Biochemist: The target is a DUF2808 domain-containing protein from Verrucomicrobiota.

Target sequence: MNFIHSLAHNLRLALCYAGLPRKSFFMRLPALLLALTLGSTSAFAGGIEVVRLLPEYMPAASFMRVSEYFNGKENTRGATILRTQPASREGFYFNLRTKSDTAIEVAWIELQIITPVSPEARTESFAISLPRGSHLTRFGLTGKDWPSPQARPVAWKIRLLSADGAELATQQSFLWSKPDASAPAPKKAE

Starting minibinder: DIITIIITIITTIETIIKIRAWELLERMRTADEEERERIVARIYRLLRIYRILRRIRRRLERLQ

Backbone model:
């Protein structure tokens, strides 16, 4: 029995109403010791926040700007754009907005993805540098690495890694993890 | 109070959807191409329902 039953037993009287609807209250209590470790772990968050992540198919035309007509260079409008096929702009992108307290000269984006045509997860890695403050990174499976404009990922997980491989941030889709089989009713798989 | 009950019902349905979709995902790994296309279509339908329920749940959670 994890945190739900042992904590529910002790705190049921104080809060009543619903076994768990007191909003993760039980997550606080299992860990006199865990509270101490959680404090330490928080200190290593690295000062970076994922503000938004938008998975989206992007056709090549969506990257064209008037300035390119005049100077021959893709206008990224300050975003970092990373492609598995550099010569192909069209593909499925993850549009990631981060906010970093410090500049991070060397970082990695690790993408794990399951697609309709590839039921085993594929891993793609992208080297990045992140400036201090807000920054947009668009990274994608482009050209021949994406089957069609209508295709969508089945499941994905993204990790942002430091130069040393420490996890700075992570995001994952609904189906990336197994359902929680230990939860009573109601069940949660968020 | 009634909002809490509705959120609980929605969360339960989301859990059932995840269980079902995950079973389909596991079957996809051993399926041939024709069966995989049918399984993927079912998964996408479940994911669409999940996204609707999540939107409703998040709106209700903001009312608390």
């Amino acid at each position: 029995m994890n945190f739900i039953h042992s904590l529910a037993h002790n705190l049921r009287l104080a809060l009543c109403y619903a076994g768990l609807p007191r909003k993760s209250f039980f997550m606080r209590l299992p860990a006199l010791l865990l509270a101490l470790t959680l404090g330490s772990t928080s200190a290593f968050a690295g000062g970076i926040e994922v503000v938004r992540l938008l998975p989206e198919y992007m056709p090549a035309a969506s990257f064209m700007r008037v300035s390119e007509y005049f100077n021959g260079k893709e206008n990224t409008r300050g975003a970092t754009i990373l492609r598995t096929q550099p010569a192909s702009r069209e593909g499925f992108y993850f549009n990631l907005r981060t906010k970093s307290d410090t500049a991070i000269e060397v970082a990695w984006i690790e993408l794990q993805i399951i697609t309709p045509v590839s039921p085993e997860a594929r891993t793609e890695s992208f080297a990045i540098s992140l400036p201090r403050g807000s920054h947009l990174t668009r990274f994608g499976l482009t050209g021949k690495d994406w089957p069609s404009p209508q295709a969508r990922p089945v499941a994905w997980k993204i990790r942002l890694l430091s130069a040393d491989g420490a996890e700075l941030a992570t995001q994952q889709s609904f189906l990336w993890s197994k359902p929680d089989a230990s939860a009573p009713a109601p069940k949660k798989a968020e | 109070d009634i909002i809490t009950i509705i959120i609980t019902i929605i969360t339960t349905i989301e859990t059932i959807i995840k269980i079902r979709a995950w079973e389909l995902l596991e079957r996809m790994r051993t399926a041939d191409e024709e069966e995989r296309e049918r399984i993927v279509a079912r998964i996408y339908r479940l994911l669409r329902i999940y996204r609707i329920l999540r939107r409703i749940r998040r709106r209700l959670e903001r009312l608390q």

Structural biologist: Every structure and every effect on binding here is a computational judgment of a predicted interface, not a measurement.

Biochemist: What does p.Thr15Gln do in the binder's first helix?

Structural biologist: Thr15 has no consistent contact with the target. Predicted affinity is essentially unchanged, so the starting design remains the parent. Gln15 only grazes target Pro184, probably too lightly to matter, and the binder shifts to put its Ile13 against target Leu11.

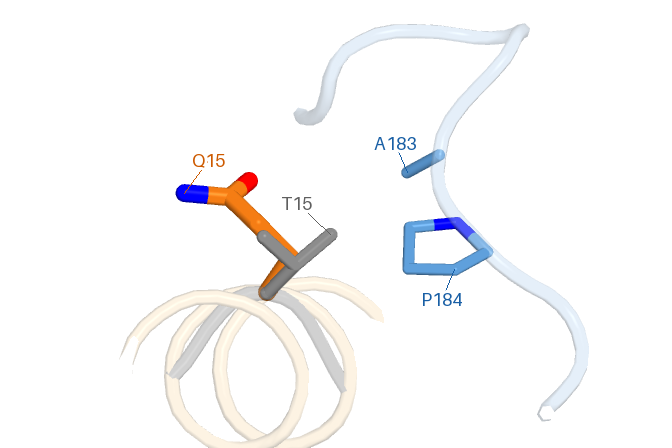
The p.Thr15Gln site near Ala183 and Pro184, with the old side chain gray, the new one orange and target residues blue. The close-ups each come from a single predicted structure, whose polar contacts are dashed; the text follows the consensus of the predictions, so the two can differ.

Biochemist: And p.Thr15Glu together with p.Leu25Trp?

Structural biologist: Thr15 is free, while Leu25, on the same helix, brushes target Ile114, Val154 and Leu175. The pair scores far below the parent. Glu15 skims target Pro179 and Asp180, and Trp25 rests on Ile114, but the binder moves and loses contacts made by its Trp22, Arg36 and Ile43. Crowding by tryptophan or repulsion between the acids could be responsible.

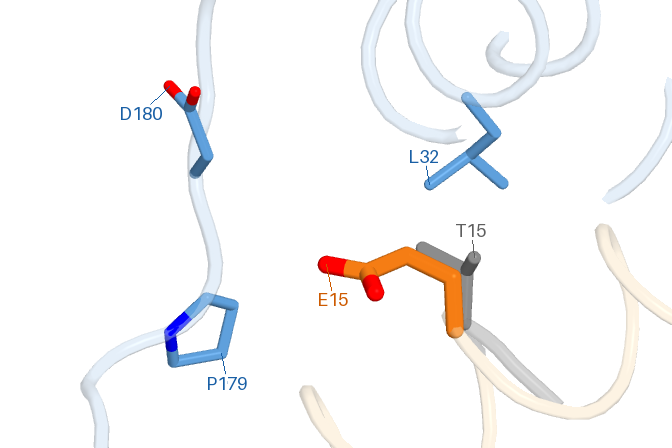
The p.Thr15Glu site with target Leu32, Pro179 and Asp180.

Biochemist: What about p.Glu14Ala with p.Ala21Arg?

Structural biologist: In helix 1, Glu14 lightly touches target Phe174 and Ala21 sits against Leu175. Predicted affinity falls steeply, and the binder cannot be placed reliably. A long, charged arginine probably fits poorly where a methyl group meets a leucine, though neither mutation is seen alone.

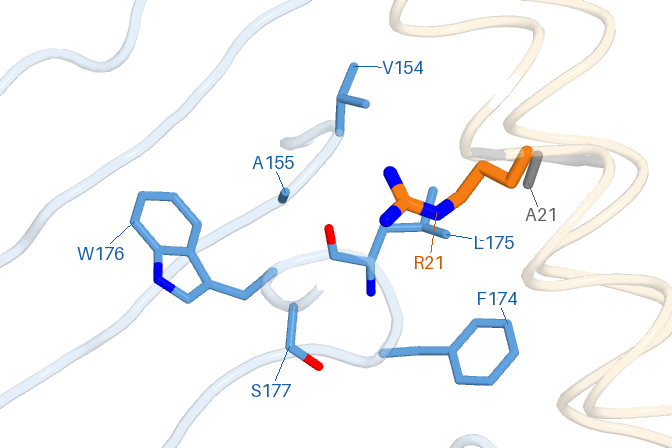
The p.Ala21Arg variant laid onto the parent's pose, near target Val154, Phe174 and Leu175.

Biochemist: The next step combines p.Thr15Tyr and p.Tyr50His.

Structural biologist: Thr15 has no regular partner, and Tyr50, in helix 2, leans on target Phe174. This variant is predicted to bind better and becomes the parent. Tyr15 lies along target Pro179, Asp180 and Pro184 and hydrogen-bonds to the Asp180 backbone. His50 stays on Phe174, while the binder's Arg36 loses a hydrogen bond. Aromatic rings pack well against prolines, which may explain the gain, but either mutation could contribute.

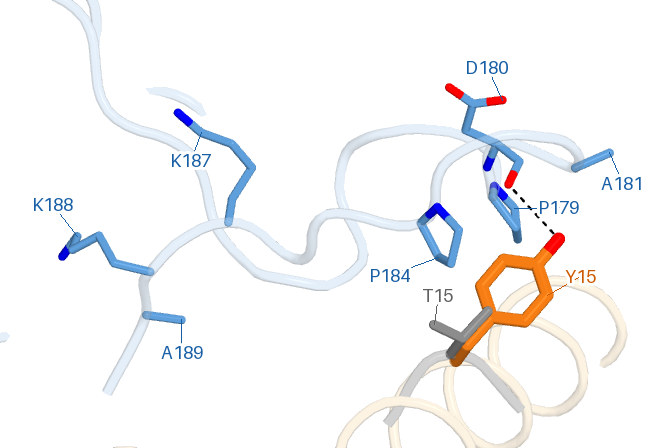
The p.Thr15Tyr site with target Pro179, Asp180 and Pro184.

Biochemist: How do p.Lys18Ile and p.Arg36Gln fare?

Structural biologist: Lys18, in helix 1, hydrogen-bonds to the backbone of target Phe174 and Ser177, makes a further bond to Ser177, and lies against Phe174 and Pro179. Arg36, in helix 2, meets target Pro119. Predicted binding is much weaker. Gln36 keeps its contact, and Ile18 still packs but cannot donate side-chain hydrogen bonds, a likely cost. The binder's Tyr15 also lets go of target Asp180.

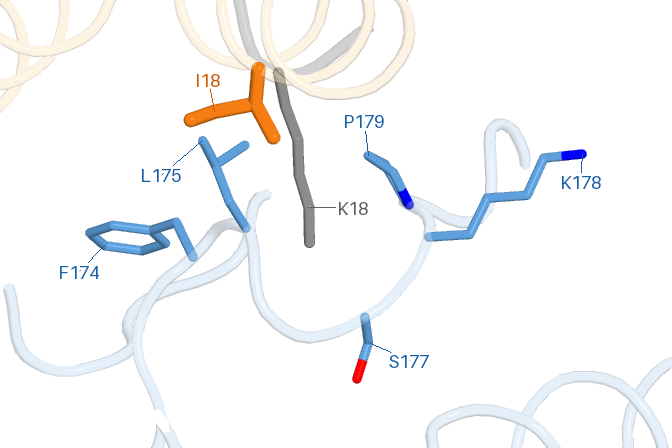
The p.Lys18Ile site with target Phe174, Leu175, Ser177 and Pro179.

Biochemist: What happens with p.Met28Trp alone?

Structural biologist: Met28, late in helix 1, touches target Pro119. Predicted affinity rises, and the mutation is carried forward. Trp28 spreads across target Ile114, Pro116, Ser118, Pro119 and Val154. As the binder resettles, its Arg29 takes over from Arg36 at Pro119 and hydrogen-bonds to the backbone there. The broad indole ring seems to cover a largely nonpolar patch that methionine only borders.

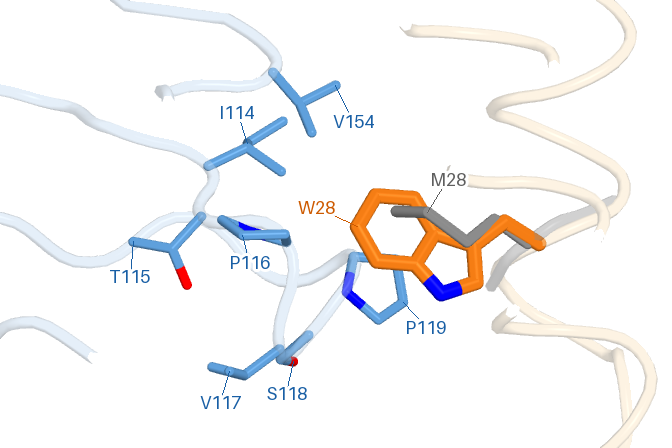
The p.Met28Trp site with target Ile114, Pro116, Ser118, Pro119 and Val154.

Biochemist: Then p.Tyr15Trp with p.Lys18Thr?

Structural biologist: Tyr15 now only skims target Pro179, Asp180 and Ala181, while Lys18 holds its bonds to Phe174 and Ser177. The predicted effect is strongly negative. Trp15 reaches target Pro184, and Thr18 touches Phe174 and Pro179 without those bonds. Threonine is probably too short to replace lysine's amino group, though tryptophan may add to the loss.

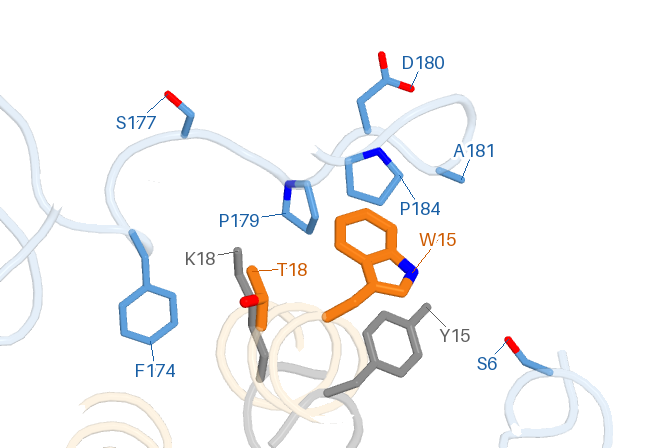
The p.Tyr15Trp and p.Lys18Thr sites with target Phe174, Ser177, Pro179 and Pro184.

Biochemist: In helix 2, what comes of p.Val40Ile and p.Arg51Tyr?

Structural biologist: Val40 rests on target Pro116, and Arg51 has no lasting contact. The variant scores level with the parent, which stays. Ile40 meets the same proline, Tyr51 finds no partner, and the binder's Leu47 picks up target Leu175. Either branched side chain appears adequate at position 40.

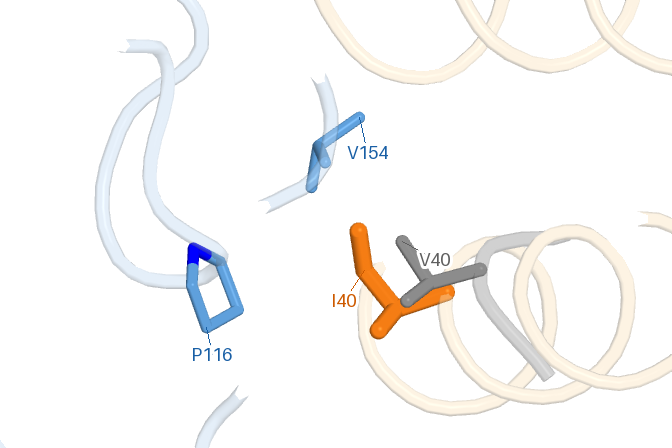
The p.Val40Ile site with target Pro116 and Val154.

Biochemist: And p.Trp22Gln plus p.His50Tyr?

Structural biologist: Trp22, in helix 1, covers target Leu175, Ser177, Lys178 and Pro179, and His50 adjoins Phe174. The variant is predicted to bind worse. Tyr50 keeps that contact, but Gln22 merely brushes Leu175 and Ser177, and the binder's Lys18 loses its hydrogen bonds. The tryptophan may hold this target loop in place for the lysine, although restoring Tyr50 could also matter.

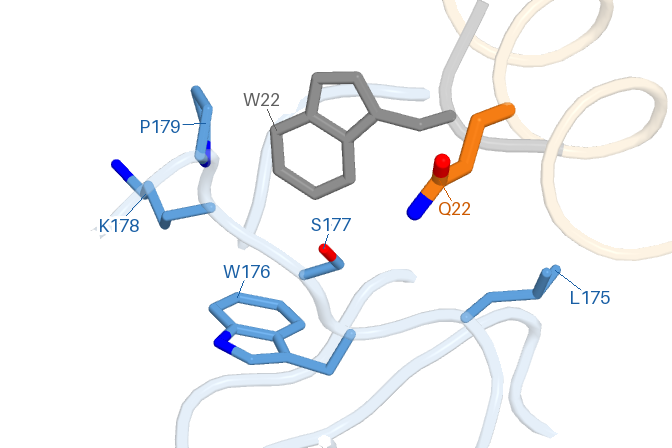
The p.Trp22Gln site with target Leu175 through Pro179.

Biochemist: What about p.Leu25Ala with p.Ile43Glu?

Structural biologist: Leu25 presses on target Leu175, and Ile43, in helix 2, grazes Val154 and Leu175. Predicted affinity drops sharply, and no dependable binding arrangement emerges. Shrinking one hydrophobic residue and charging another plausibly spoils the nonpolar surface that both helices present to this patch.

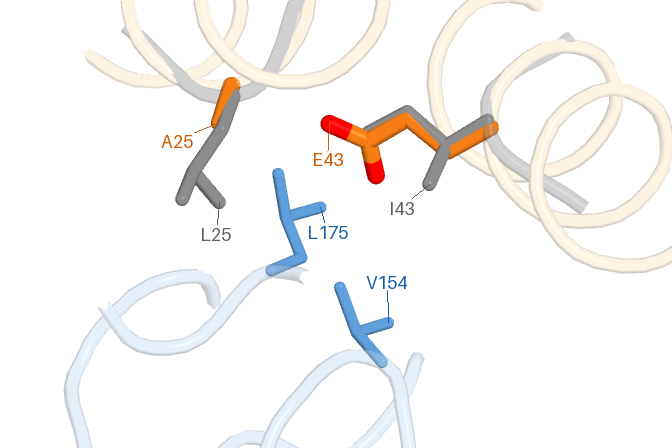
The p.Leu25Ala and p.Ile43Glu variant laid onto the parent's pose, near target Val154 and Leu175.

Biochemist: How about two methionines, p.Ile17Met and p.Leu47Met?

Structural biologist: Ile17 and Leu47, one from each helix, both contact target Phe174. The result scores below the parent. Met17 only skims target Ala18, and Met47 moves to Val154. The binder's Trp22 gains backbone hydrogen bonds to the target, but these apparently do not make up for both residues leaving Phe174.

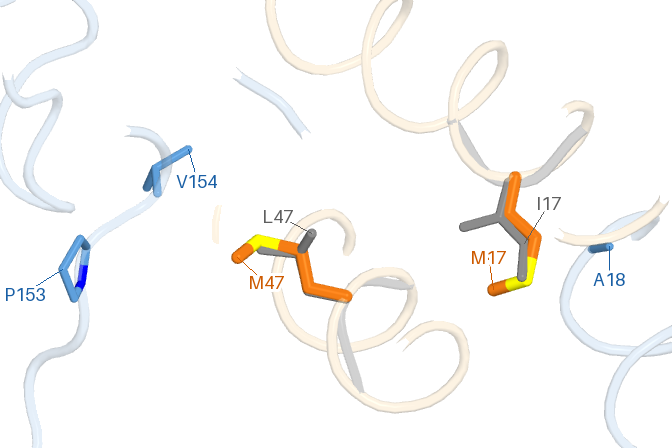
The p.Leu47Met and p.Ile17Met sites with target Ala18, Pro153 and Val154.

Biochemist: Next come p.Lys18Arg and p.Trp28Leu.

Structural biologist: Lys18 bonds to target Phe174 and Ser177, and Trp28 spans the patch around Pro116. Predicted binding is far weaker. Arg18 preserves the backbone bonds, though not the additional one to Ser177. Leu28 reaches only target Pro116 and Pro119, and the binder's Arg29 gains a salt bridge with target Glu120. The reduced coverage at position 28 is a likely cause, but arginine may also fit less well than lysine.

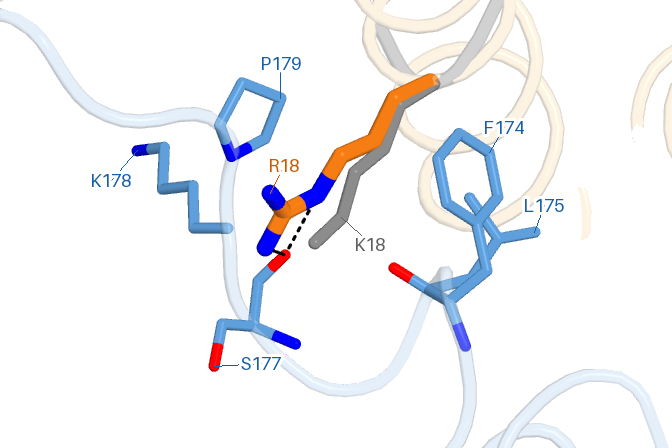
The p.Lys18Arg site with target Phe174, Leu175, Ser177 and Pro179.

Biochemist: What do p.Lys18Ala and p.His50Lys do?

Structural biologist: Both original residues touch target Phe174, with Lys18 also supplying its hydrogen bonds. The predicted effect is large and negative. Ala18 and Lys50 remain against Phe174, but the bonds vanish and the binder's Ile17 slips off that residue. A lysine on the other helix does not seem to substitute.

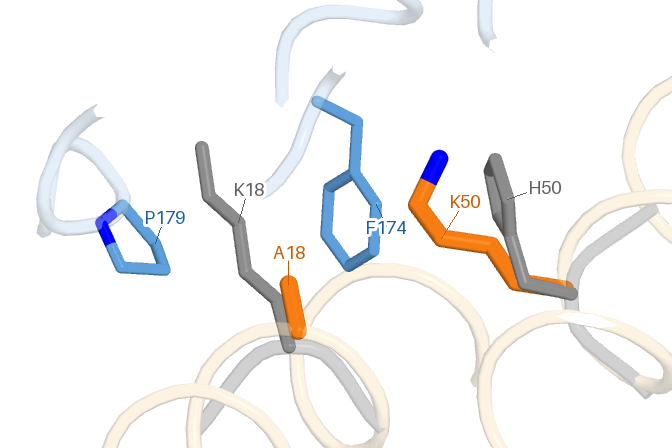
The p.Lys18Ala and p.His50Lys sites with target Phe174 and Pro179.

Biochemist: And p.Thr8Ser with p.Ile16Gln?

Structural biologist: Neither of these helix 1 residues engages the target consistently in the parent. Predicted affinity holds about steady, and the parent is retained. The replacements find no partners either, which probably explains the tolerance, although the binder's Leu25 drifts off target Leu175.

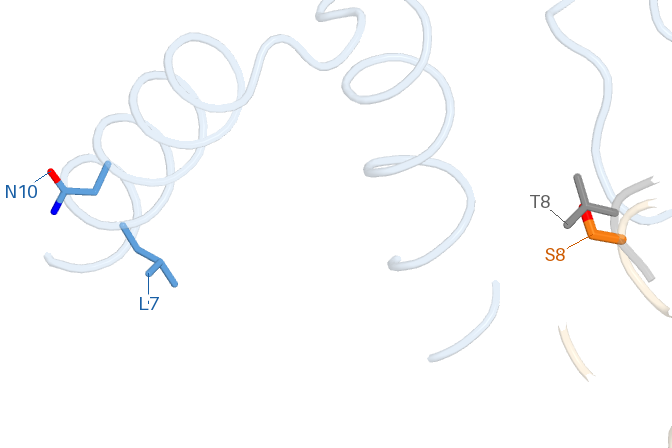
The p.Thr8Ser site with target Leu7 and Asn10.

Biochemist: What follows from p.Thr12Phe and p.Trp22Ile?

Structural biologist: Thr12, in helix 1, makes no stable contact, whereas Trp22 lies along the target loop from Leu175 to Pro179. Predicted affinity falls. Phe12 finds target Phe25, Leu29 and Leu32, but Ile22 touches only Ser177, and the binder's Lys18 loses its bonds to that serine. As with glutamine, a smaller residue at 22 seems to loosen the hold on this loop.

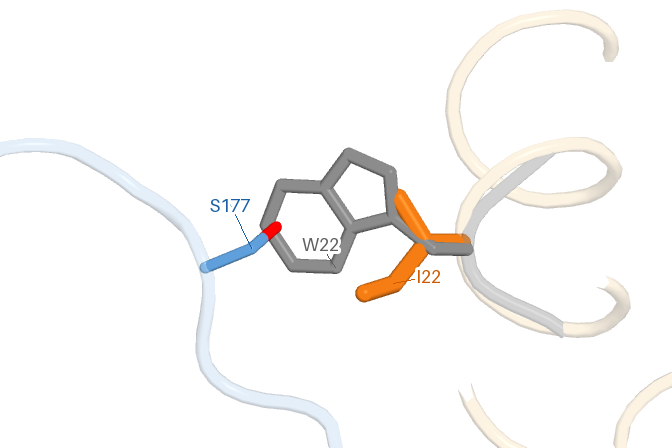
The p.Trp22Ile site with target Ser177.

Biochemist: How does p.Tyr15Arg with p.Lys18Pro turn out?

Structural biologist: Tyr15 lightly meets target Pro179 through Ala181, and Lys18 is bonded to Phe174 and Ser177. This pair is predicted to bind much worse. Arg15 hydrogen-bonds to the backbone of target Ala181 and Ser182, but Pro18 only packs on Phe174 and Pro179. Proline removes lysine's bonds and may distort the helix, probably outweighing anything arginine adds.

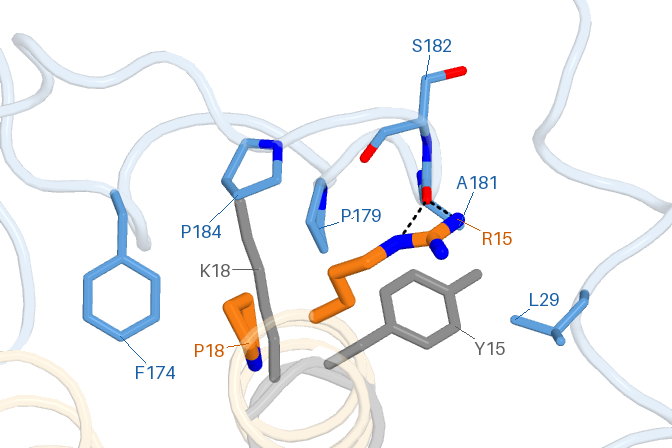
The p.Lys18Pro and p.Tyr15Arg sites with target Phe174, Pro179, Ala181 and Ser182.

Biochemist: What of p.Thr12Asn and p.Leu47Val?

Structural biologist: Thr12 is unengaged, and Leu47 lies against target Phe174. Predicted binding is weaker. Asn12 stays unengaged, while Val47 meets target Leu175 instead of Phe174. Methionine at 47 also leaves Phe174, suggesting that leucine's shape suits this spot, though both replacements come with a second mutation.

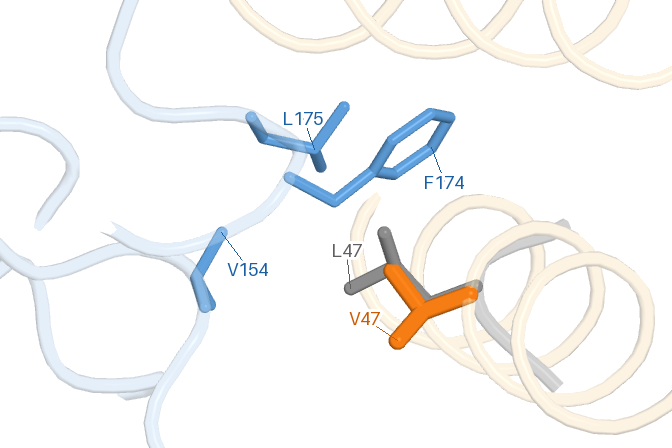
The p.Leu47Val site with target Val154, Phe174 and Leu175.

Biochemist: And p.Glu33Gly with p.Tyr44Met?

Structural biologist: Glu33, in the loop between the helices, has no steady partner. Tyr44, in helix 2, touches target Pro116, Arg152 and Val154 and hydrogen-bonds to the Arg152 backbone. The variant scores above the parent and replaces it. Gly33 makes no contact, Met44 keeps Arg152 and Val154 without the bond, and the binder's Leu47 gains target Leu175. The contacts do not clearly explain the gain; a more flexible side chain or loop may let the helices settle closer.

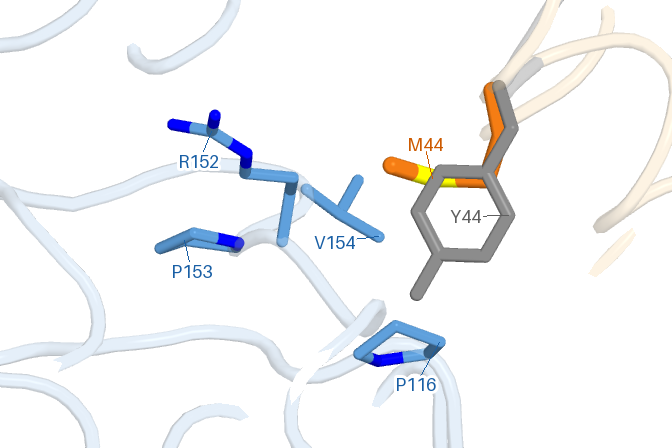
The p.Tyr44Met site with target Pro116, Arg152 and Val154.

Biochemist: Which design comes out best overall?

Structural biologist: That one, carrying p.Thr15Tyr, p.Met28Trp, p.Glu33Gly, p.Tyr44Met and p.Tyr50His. It is predicted to bind far better than the starting design, with a confidently modelled interface.

Final sequence: DIITIIITIITTIEYIIKIRAWELLERWRTADGEERERIVARIMRLLRIHRILRRIRRRLERLQ

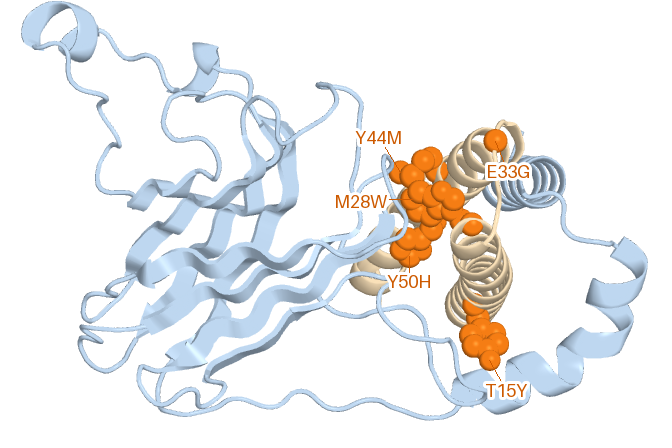
The final complex, with the target pale blue, the binder pale orange and side chains that differ from the start as orange spheres.

Biochemist: So what does this target want from a binder?

Structural biologist: The predictions favor a grip on two neighboring surfaces. Along the target's loop from Phe174 to Asp180, they favor binder Lys18 for backbone hydrogen bonds, a broad Trp22 beside it, and Ile17 and Leu47 against Phe174. Tyr15 and His50 help as a pair. On the target patch formed by Ile114, Pro116, Pro119 and Val154, they favor tryptophan at binder position 28, the only gain traced to a single mutation.

Between those surfaces, they favor nonpolar binder residues of the right size: a small Ala21, a medium Leu25, Ile43, valine or isoleucine at 40, and Met44, whose benefit comes together with Gly33. Binder positions 8, 16 and 51 tolerate the changes tried.

The predictions argue against replacing the binder's Lys18, shrinking its Trp22 or Trp28, or putting charge at positions 21 and 43, near target Leu175. Those warnings all rest on paired mutations, so each residue's share remains an inference.